A binder for this site on CbiX2, a protein from Candidatus Methanoplasma termitum, has two chemical demands to reconcile. It must cover a patch of isoleucine and leucine side chains while offering hydrogen bonds to the neighbouring serine- and glycine-containing loops.

Target sequence: MVVGHGSRLPYNKETVTFQADQLTKMGYENVRCAFNEFDEPTVESVFNEMISQDVDEIIVLPLFISLGAHLKNDIPKKIRLADWISEDSLVHDGRSITVRYAAPIGSDPRLTDVIAEKIMGRWQA

Starting minibinder, 75 residues: SEEEEVAELMDEIGDEMDELLMNLNEMAMKRGPEERRRIESVMRELMYLFDGFDDEDVELVMAELRRRYEERKAS

Folding the sequences together gives this model.
């Protein structure tokens, strides 16, 4: 599940949707988009649908550079994690499901490369 | 108040995003007008794409980053 903030503007949803489509093309299974605010589908609705499927694991990927304090507390509650932790298990209808909460992009140098290319590429357009 | 609104926005983006934007802003303020505009365009794009901010919120953050730079420079 790829999670975006959501927005009244289209850019966040377009970005989250594009990344989810790319992950599907790379061979990842059951890649879904979800949004915390403004946009559908919501994080809670997608999470509840996924736990109703015959799956053993749900990976929650926040498509953020970083998370503020509110989102750090808000998202774990919607995916039934007691706290901001990287992994826990839950039982749904007698099945054990592992929930993994991935870190945001953070300080990845590959992001720096993308930013630098955008700055330089706008000079050439 | 506007100050409270900006404080909430800066808290929402998180530490790594705050640092990234501050670094880009410092780079932009050291450049000429055309280069500054390009760097600032990338800063706005990052907020639109990842933080889901609207135009008003983006400009509040941009103004706050300029204010912080001027305060640091004055000290």
């Amino acid at each position: 599940m790829v999670v975006g903030h959501g927005s009244r503007l289209p850019y966040n949803k377009e970005t989250v949707t594009f990344q989810a489509d790319q992950l599907t093309k790379m061979g990842y299974e059951n890649v879904r988009c979800a949004f915390n605010e403004f946009d559908e589908p919501t994080v809670e609705s997608v999470f509840n649908e996924m736990i109703s499927q015959d799956v053993d694991e749900i990976i929650v990927l926040p498509l953020f550079i970083s998370l503020g304090a509110h989102l750090k507390n808000d998202i774990p509650k919607k995916i039934r994690l007691a706290d901001w932790i990287s992994e826990d298990s839950l039982v749904h209808d007698g099945r054990s499901i592992t929930v993994r909460y991935a870190a945001p992009i953070g300080s990845d140098p590959r992001l720096t490369d993308v930013i630098a290319e955008k700055i330089m590429g706008r000079w050439q357009a | 108040s506007e100050e409270e609104e900006v404080a909430e926005l800066m808290d929402e983006i998180g530490d790594e995003m705050d640092e990234l934007l501050m670094n880009l802003n410092e780079m932009a303020m050291k450049r000429g007008p055309e280069e500054r505009r390009r760097i600032e365009s990338v800063m706005r794009e990052l907020m639109y794409l990842f933080d889901g901010f609207d135009d008003e919120d983006v400009e509040l953050v941009m103004a706050e980053l300029r204010r912080r730079y001027e305060e640091r420079k004055a000290s």

All structures and binding effects here are computed predictions rather than measurements. Target residues are always labelled as such, and all others belong to the binder. At the start, Met17, Leu20 and Phe50 gather around target Ile65, while Leu20, Leu24 and Leu46 cover target Ile115. Each trial is compared with the parent sequence, the best design up to that point.

## Trial 1: Asp11, Ile13, Glu40

The variant with p.Asp11Glu, p.Ile13Val and p.Glu40Tyr is expected to bind about as well as the parent sequence. Position 11 stays at the fringe, and position 40 has no lasting contact. Valine keeps the hydrogen bond from the position 13 backbone to target Ser66. None of the mutations is kept.

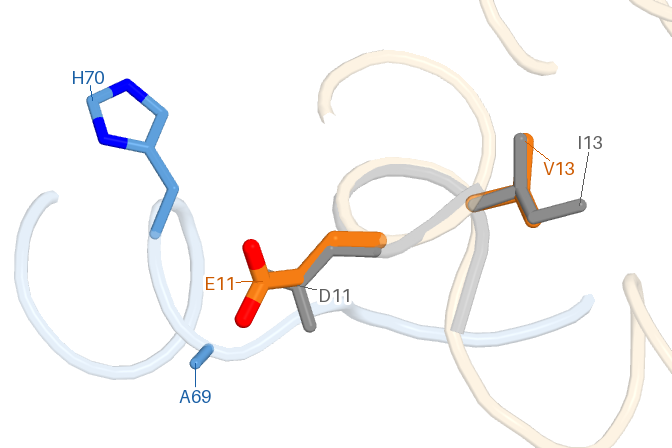
Mutations p.Ile13Val and p.Asp11Glu with target Ala69 and His70, showing old side chains in gray, new ones in orange and target residues in blue. Only one of the repeated predictions is pictured each time, with dashes for its possible hydrogen bonds; the discussion ignores those that don't recur across predictions.

## Trial 2: Phe53

Applied to the parent sequence, p.Phe53His is predicted to disfavor binding strongly, and is dropped. This loop phenylalanine only grazes target Ser7 and Leu9, yet the variant cannot be placed reliably on the target. Such light contacts do not explain the loss.

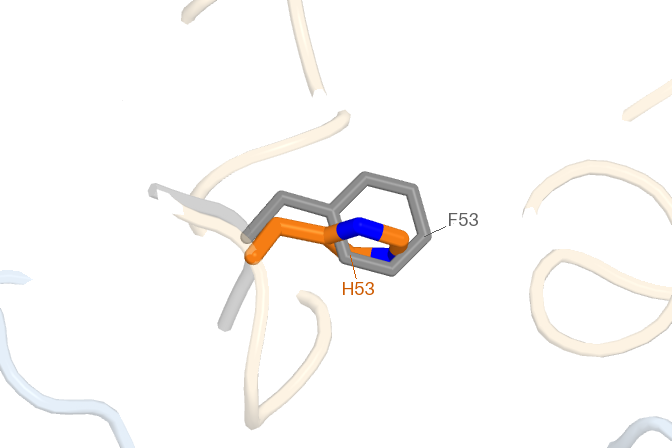
Mutation p.Phe53His overlaid on the parent's pose, with no target residue close enough to draw.

## Trial 3: Ser41, Asp51

Two changes are made to the binder: p.Ser41Glu and p.Asp51Ala. The predicted outcome is a steep decline, and both are discarded. Ser41 has no stable contact and Asp51 merely brushes target His5, so it is unclear why the variant lacks a dependable bound structure.

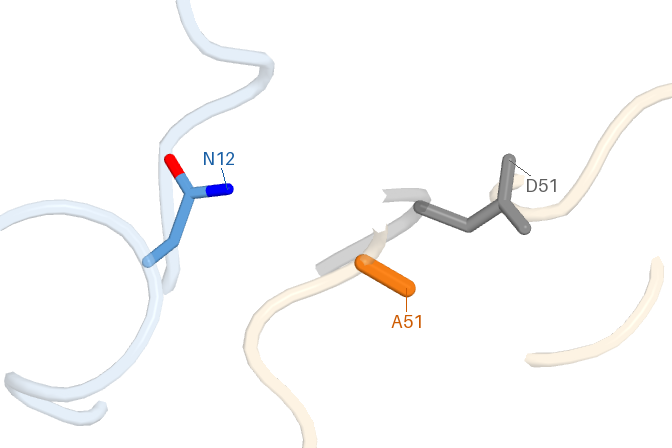
Mutation p.Asp51Ala with target Asn12.

## Trial 4: Leu20, Glu35

The variant with p.Leu20Val and p.Glu35Asp is expected to bind far less tightly, and is set aside. Its binding mode is uncertain. Leu20 on helix 2 spans target Ile65 and Ile115, whereas Glu35 lacks a steady partner. Valine may be too short for that span, though the pair does not isolate it.

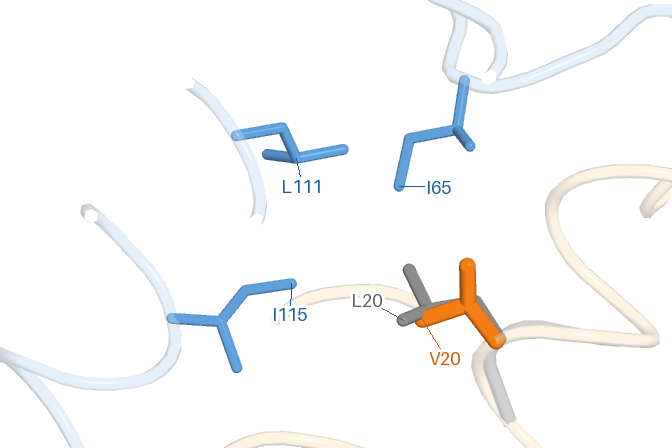
Mutation p.Leu20Val overlaid on the parent's pose, with target Ile65, Leu111 and Ile115.

## Trial 5: Gly52

Applied to the parent sequence, p.Gly52Lys sharply disfavors predicted binding, so glycine stays. Its backbone hydrogen-bonds to target Ser7, and with lysine no convincing complex emerges. The loop may lack room for a side chain, or need a bend that glycine adopts easily.

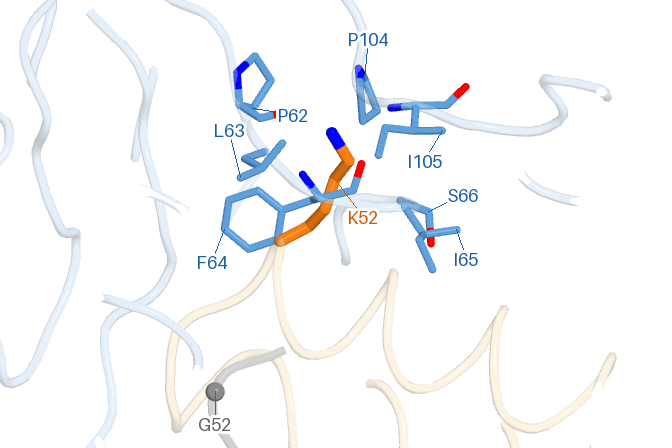
Mutation p.Gly52Lys overlaid on the parent's pose, with target Pro62 through Ser66, Pro104 and Ile105.

## Trial 6: Asp15, Leu49

The binder receives p.Asp15Glu and p.Leu49His. The predicted outcome is essentially no change, and neither is kept. Position 15 still skims target Ser66. On helix 3, His49 retains leucine's packing against target Tyr11 and backbone bond to target Asn12, adding a hydrogen bond to target Thr15 without evident benefit.

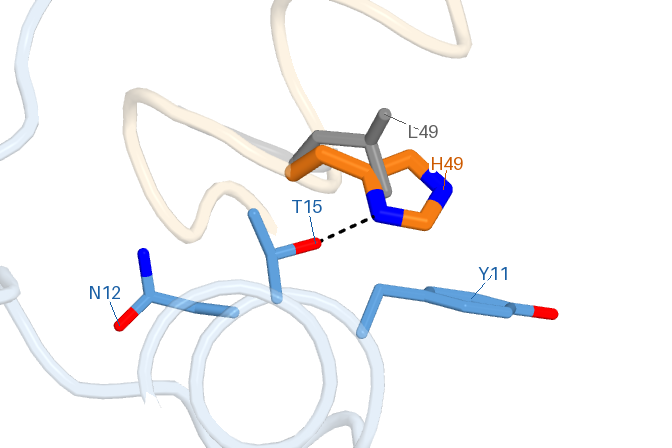
Mutation p.Leu49His with target Tyr11, Asn12 and Thr15.

## Trial 7: Glu12, Glu16, Leu46

The variant with p.Glu12Phe, p.Glu16Ala and p.Leu46Tyr is expected to bind much less tightly, and is dropped. It has no trustworthy placement. In the parent, Glu12 hydrogen-bonds to target His5 and Gly68, Glu16 lies against target Ser66 and Gly106, and Leu46 covers target Ile115. Lost polar bonding, lost packing or crowding could each be responsible.

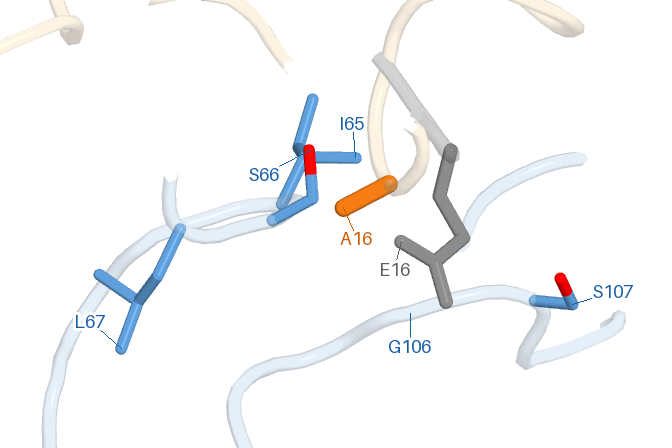
Mutation p.Glu16Ala overlaid on the parent's pose, with target Ile65, Ser66, Leu67, Gly106 and Ser107.

## Trial 8: Leu49

Applied to the parent sequence, p.Leu49Arg is predicted to favor binding, and is carried forward. Arginine gives up packing against target Tyr11, keeps the backbone bond to target Asn12, and both packs against and hydrogen-bonds to target Thr15. Histidine also bonds to that threonine, so arginine's reach or positive charge may make the difference.

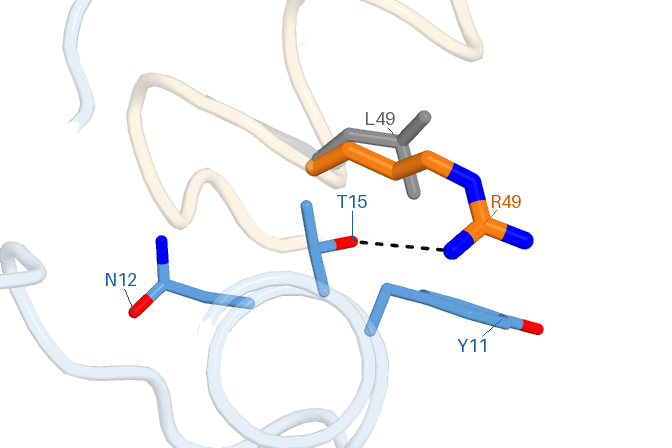
Mutation p.Leu49Arg with target Tyr11, Asn12 and Thr15.

## Trial 9: Glu16

A change is made to the binder: p.Glu16Val. Predicted binding is about the same, and Glu16 stays. Valine preserves the backbone bond to target Ser66 and packing against target Ser66 and Gly106, and also meets target Ile65. The carboxylate therefore seems dispensable here.

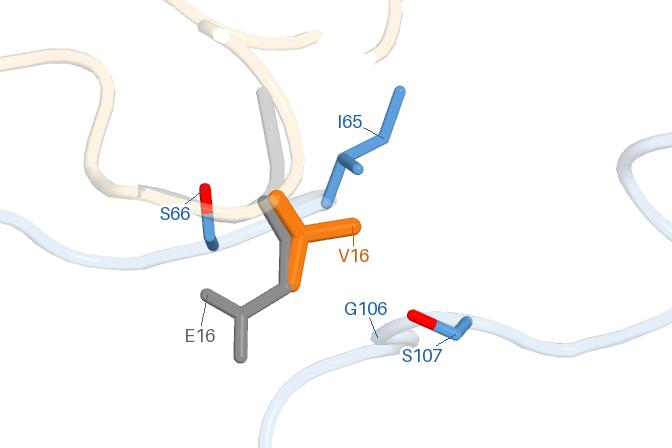
Mutation p.Glu16Val with target Ile65, Ser66, Gly106 and Ser107.

## Trial 10: Ile13, Asp15, Met17

The variant with p.Ile13Leu, p.Asp15Glu and p.Met17Phe is expected to bind about as well as the parent sequence, which stands. All three positions keep their contacts around target Ile65 and Ser66. Leu46 gains packing against target Ile65 and Phe50 against target Thr15, but Gly52 loses its bond to target Ser7, perhaps offsetting those gains.

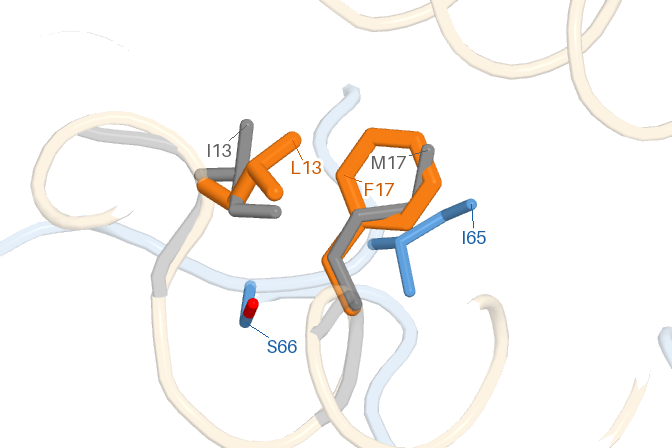
Mutations p.Ile13Leu and p.Met17Phe with target Ile65 and Ser66.

## Trial 11: Met17, Phe50, Asp51

Applied together, p.Met17Val, p.Phe50His and p.Asp51Gln heavily disfavor predicted binding, and are discarded. No reliable complex is found. In the parent, Met17 rests on target Ile65, Phe50 covers target Leu63, Ile65 and Ile105, and Asp51 is peripheral. Shortening one hydrophobic side chain and making another polar plausibly disrupts this cluster.

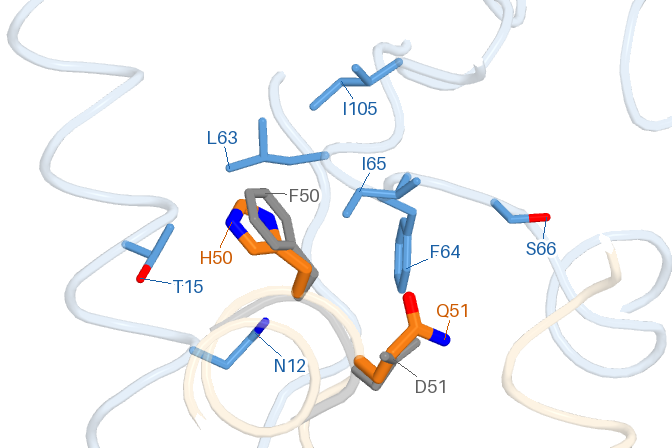
Mutations p.Phe50His and p.Asp51Gln with target Asn12, Thr15, Leu63 through Ser66 and Ile105.

## Trial 12: Ile13, Asn25

Two changes are made: p.Ile13Leu and p.Asn25Ile. The predicted outcome is an improvement, and both join the parent sequence. Leu13 on helix 1 keeps the backbone bond to target Ser66, while position 25 on helix 2 has no lasting contact either way. The contacts do not explain the gain.

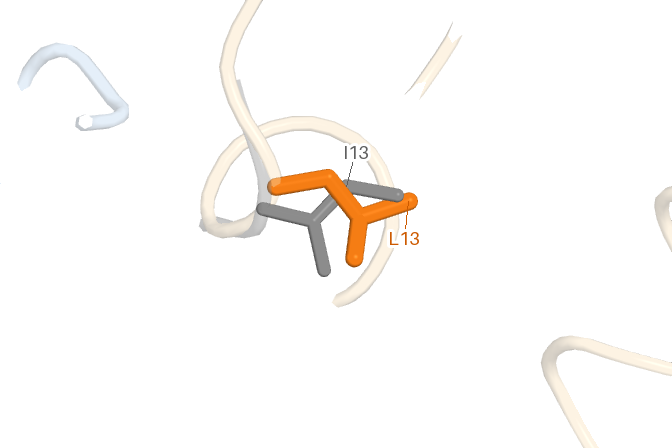
Mutation p.Ile13Leu, with no target residue near enough to draw.

## Trial 13: Asp11

The p.Asp11Tyr variant is expected to bind less tightly than the parent sequence, and is not kept. Aspartate lightly touches target Gly68 and Ala69, whereas tyrosine packs against that alanine. This added packing leaves the decline unexplained, and shows that closer contact need not help.

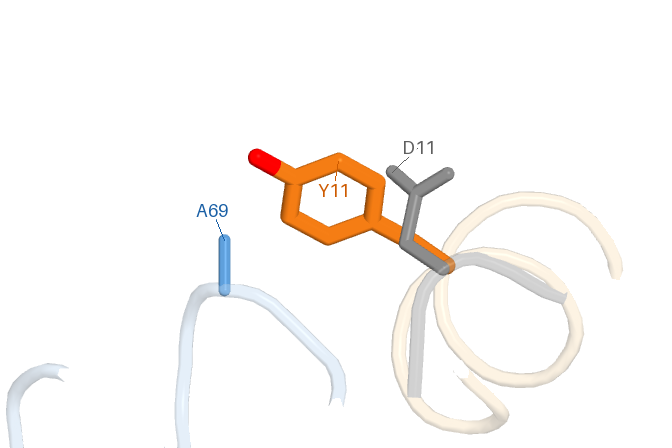
Mutation p.Asp11Tyr with target Ala69.

## Trial 14: Arg49

Applied to the parent sequence, p.Arg49Ala is predicted to disfavor binding, so arginine stays. Alanine keeps the backbone bond to target Asn12 and still touches target Thr15, but its methyl group cannot hydrogen-bond there. Arg38 also loses its bond to the backbone of target Ile119. Both losses may contribute.

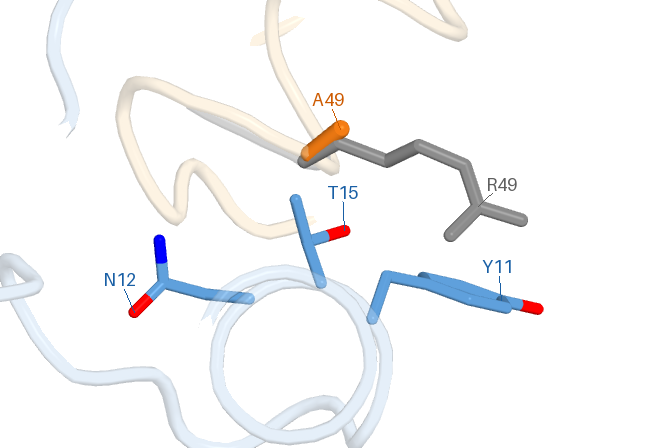
Mutation p.Arg49Ala with target Tyr11, Asn12 and Thr15.

## Trial 15: Met17, Leu24

The binder receives p.Met17Tyr and p.Leu24Ile. The predicted outcome is a large decline, and both are dropped. Tyr17 keeps methionine's contacts, but Ile24 only grazes target Ile115 and Ile119. Backbone bonds from Glu12 to target Gly68 and from Glu16 to target Ser66 disappear, although Glu16 gains a bond to target Ser107. Either mutation might shift how the helices sit.

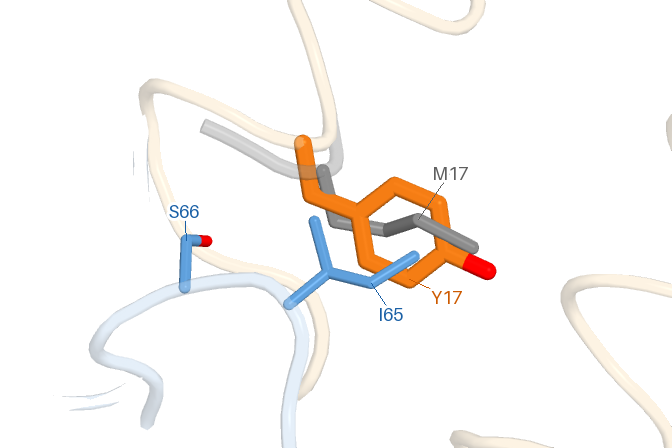
Mutation p.Met17Tyr with target Ile65 and Ser66.

## Trial 16: Ile25, Arg49

The variant with p.Ile25Gln and p.Arg49Glu is expected to bind far less tightly, and is set aside. Glu49 rests against target Thr15 without arginine's hydrogen bond, and Glu16 loses its backbone bond to target Ser66. Charge reversal is a plausible cause, but position 25 may contribute despite lacking a steady contact.

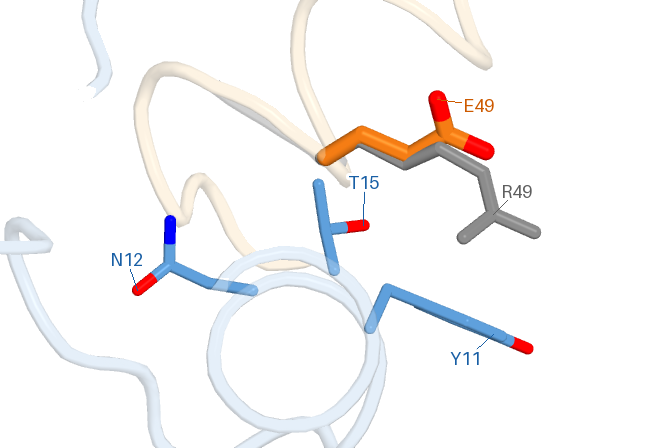
Mutation p.Arg49Glu with target Tyr11, Asn12 and Thr15.

## Trial 17: Asp15, Met17, Ser75

Applied together, p.Asp15Glu, p.Met17Phe and p.Ser75Gln are predicted to favor binding, and all are carried forward. Phe17 retains packing against target Ile65 and the backbone bond to target Ser66, and Leu46 now reaches that isoleucine too. Glu15 remains marginal and Gln75 has no stable partner. Fuller hydrophobic packing may help, but it also appears in the neutral trial 10, so any benefit seems to depend on context.

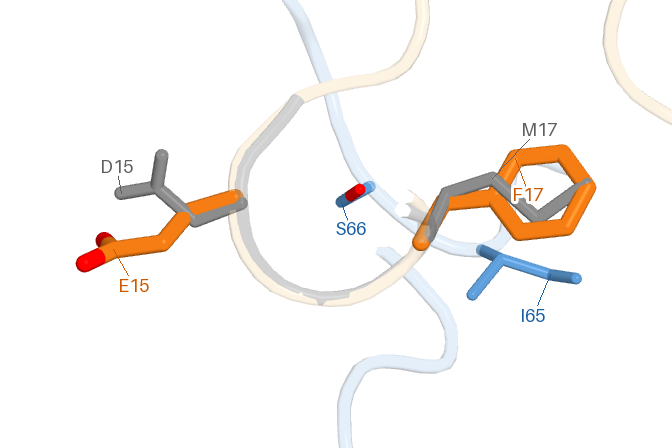
Mutations p.Met17Phe and p.Asp15Glu with target Ile65 and Ser66.

## Trial 18: Asp11, Leu20, Phe53

Three changes are made: p.Asp11Thr, p.Leu20Val and p.Phe53Trp. Predicted binding falls sharply, and none is kept. Positions 11 and 53 remain peripheral, but Val20 loses target Ile65 and scarcely reaches target Ile115. Glu12 loses its bonds to target His5 and Gly68, and Glu16 its bond to target Ser66. As in trial 4, the shorter valine is a suspect without being isolated.

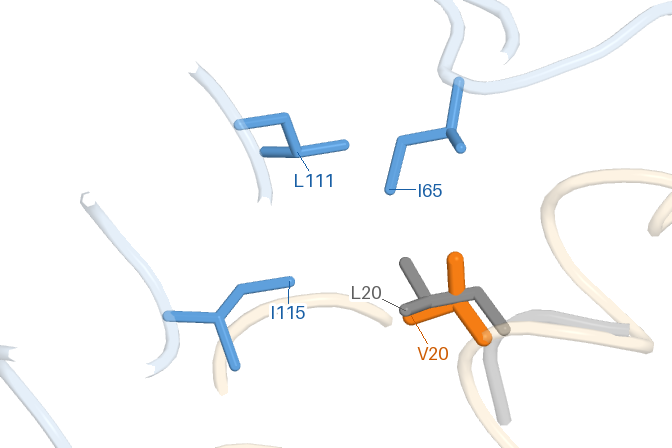
Mutation p.Leu20Val with target Ile65, Leu111 and Ile115.

## Trial 19: Arg49

The p.Arg49Ala variant of the updated parent sequence is expected to bind less tightly, and is dropped. The hydrogen bond to target Thr15 again disappears, this time along with Leu46's packing against target Ile65 and Gly52's bond to target Ser7. Arginine may help seat the surrounding interface.

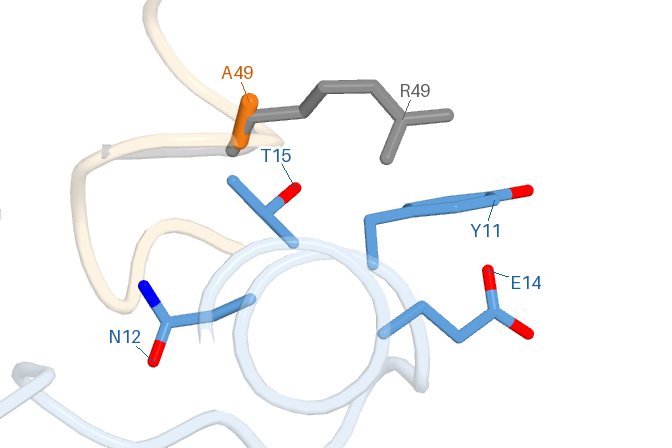
Mutation p.Arg49Ala with target Tyr11, Asn12, Glu14 and Thr15.

## The final design and what the target wants

The best design comes from trial 17 and carries p.Ile13Leu, p.Asp15Glu, p.Met17Phe, p.Asn25Ile, p.Leu49Arg and p.Ser75Gln. It is predicted to bind far better than the start, with moderate confidence in the modelled interface.

Final sequence: SEEEEVAELMDELGEEFDELLMNLIEMAMKRGPEERRRIESVMRELMYRFDGFDDEDVELVMAELRRRYEERKAQ

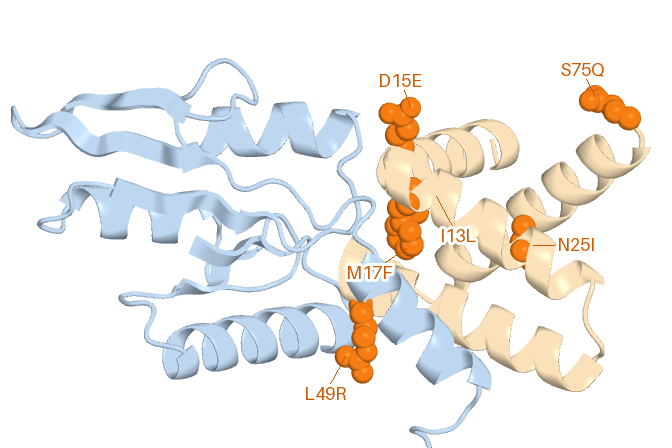
The final complex, with the target in pale blue, the binder in pale orange and side chains that differ from the start as orange spheres.

The predictions favor a centre of sizeable hydrophobic side chains. Phe17, Leu20, Leu46 and Phe50 surround target Ile65, Leu20, Leu24 and Leu46 cover target Ile115, and Ile39 and Val42 meet target Ile119.

Around this centre they favor polar anchors. The backbones of residues 13, 16 and 17 bond to target Ser66, Glu12 to target His5 and Gly68, and Gly52 to target Ser7. Acidic Glu45 and Asp54 pair with target Lys118 and Arg8 respectively, though neither is tested by mutation. The clearest single gain is a long, positively charged arginine at position 49, facing target Thr15.

The predictions argue against lysine at 52, histidine at 53, alanine at 49 and tyrosine at 11, each tested alone. Less directly, combined mutations suggest avoiding an acid at 49, and shorter, beta-branched or more polar replacements in the hydrophobic centre.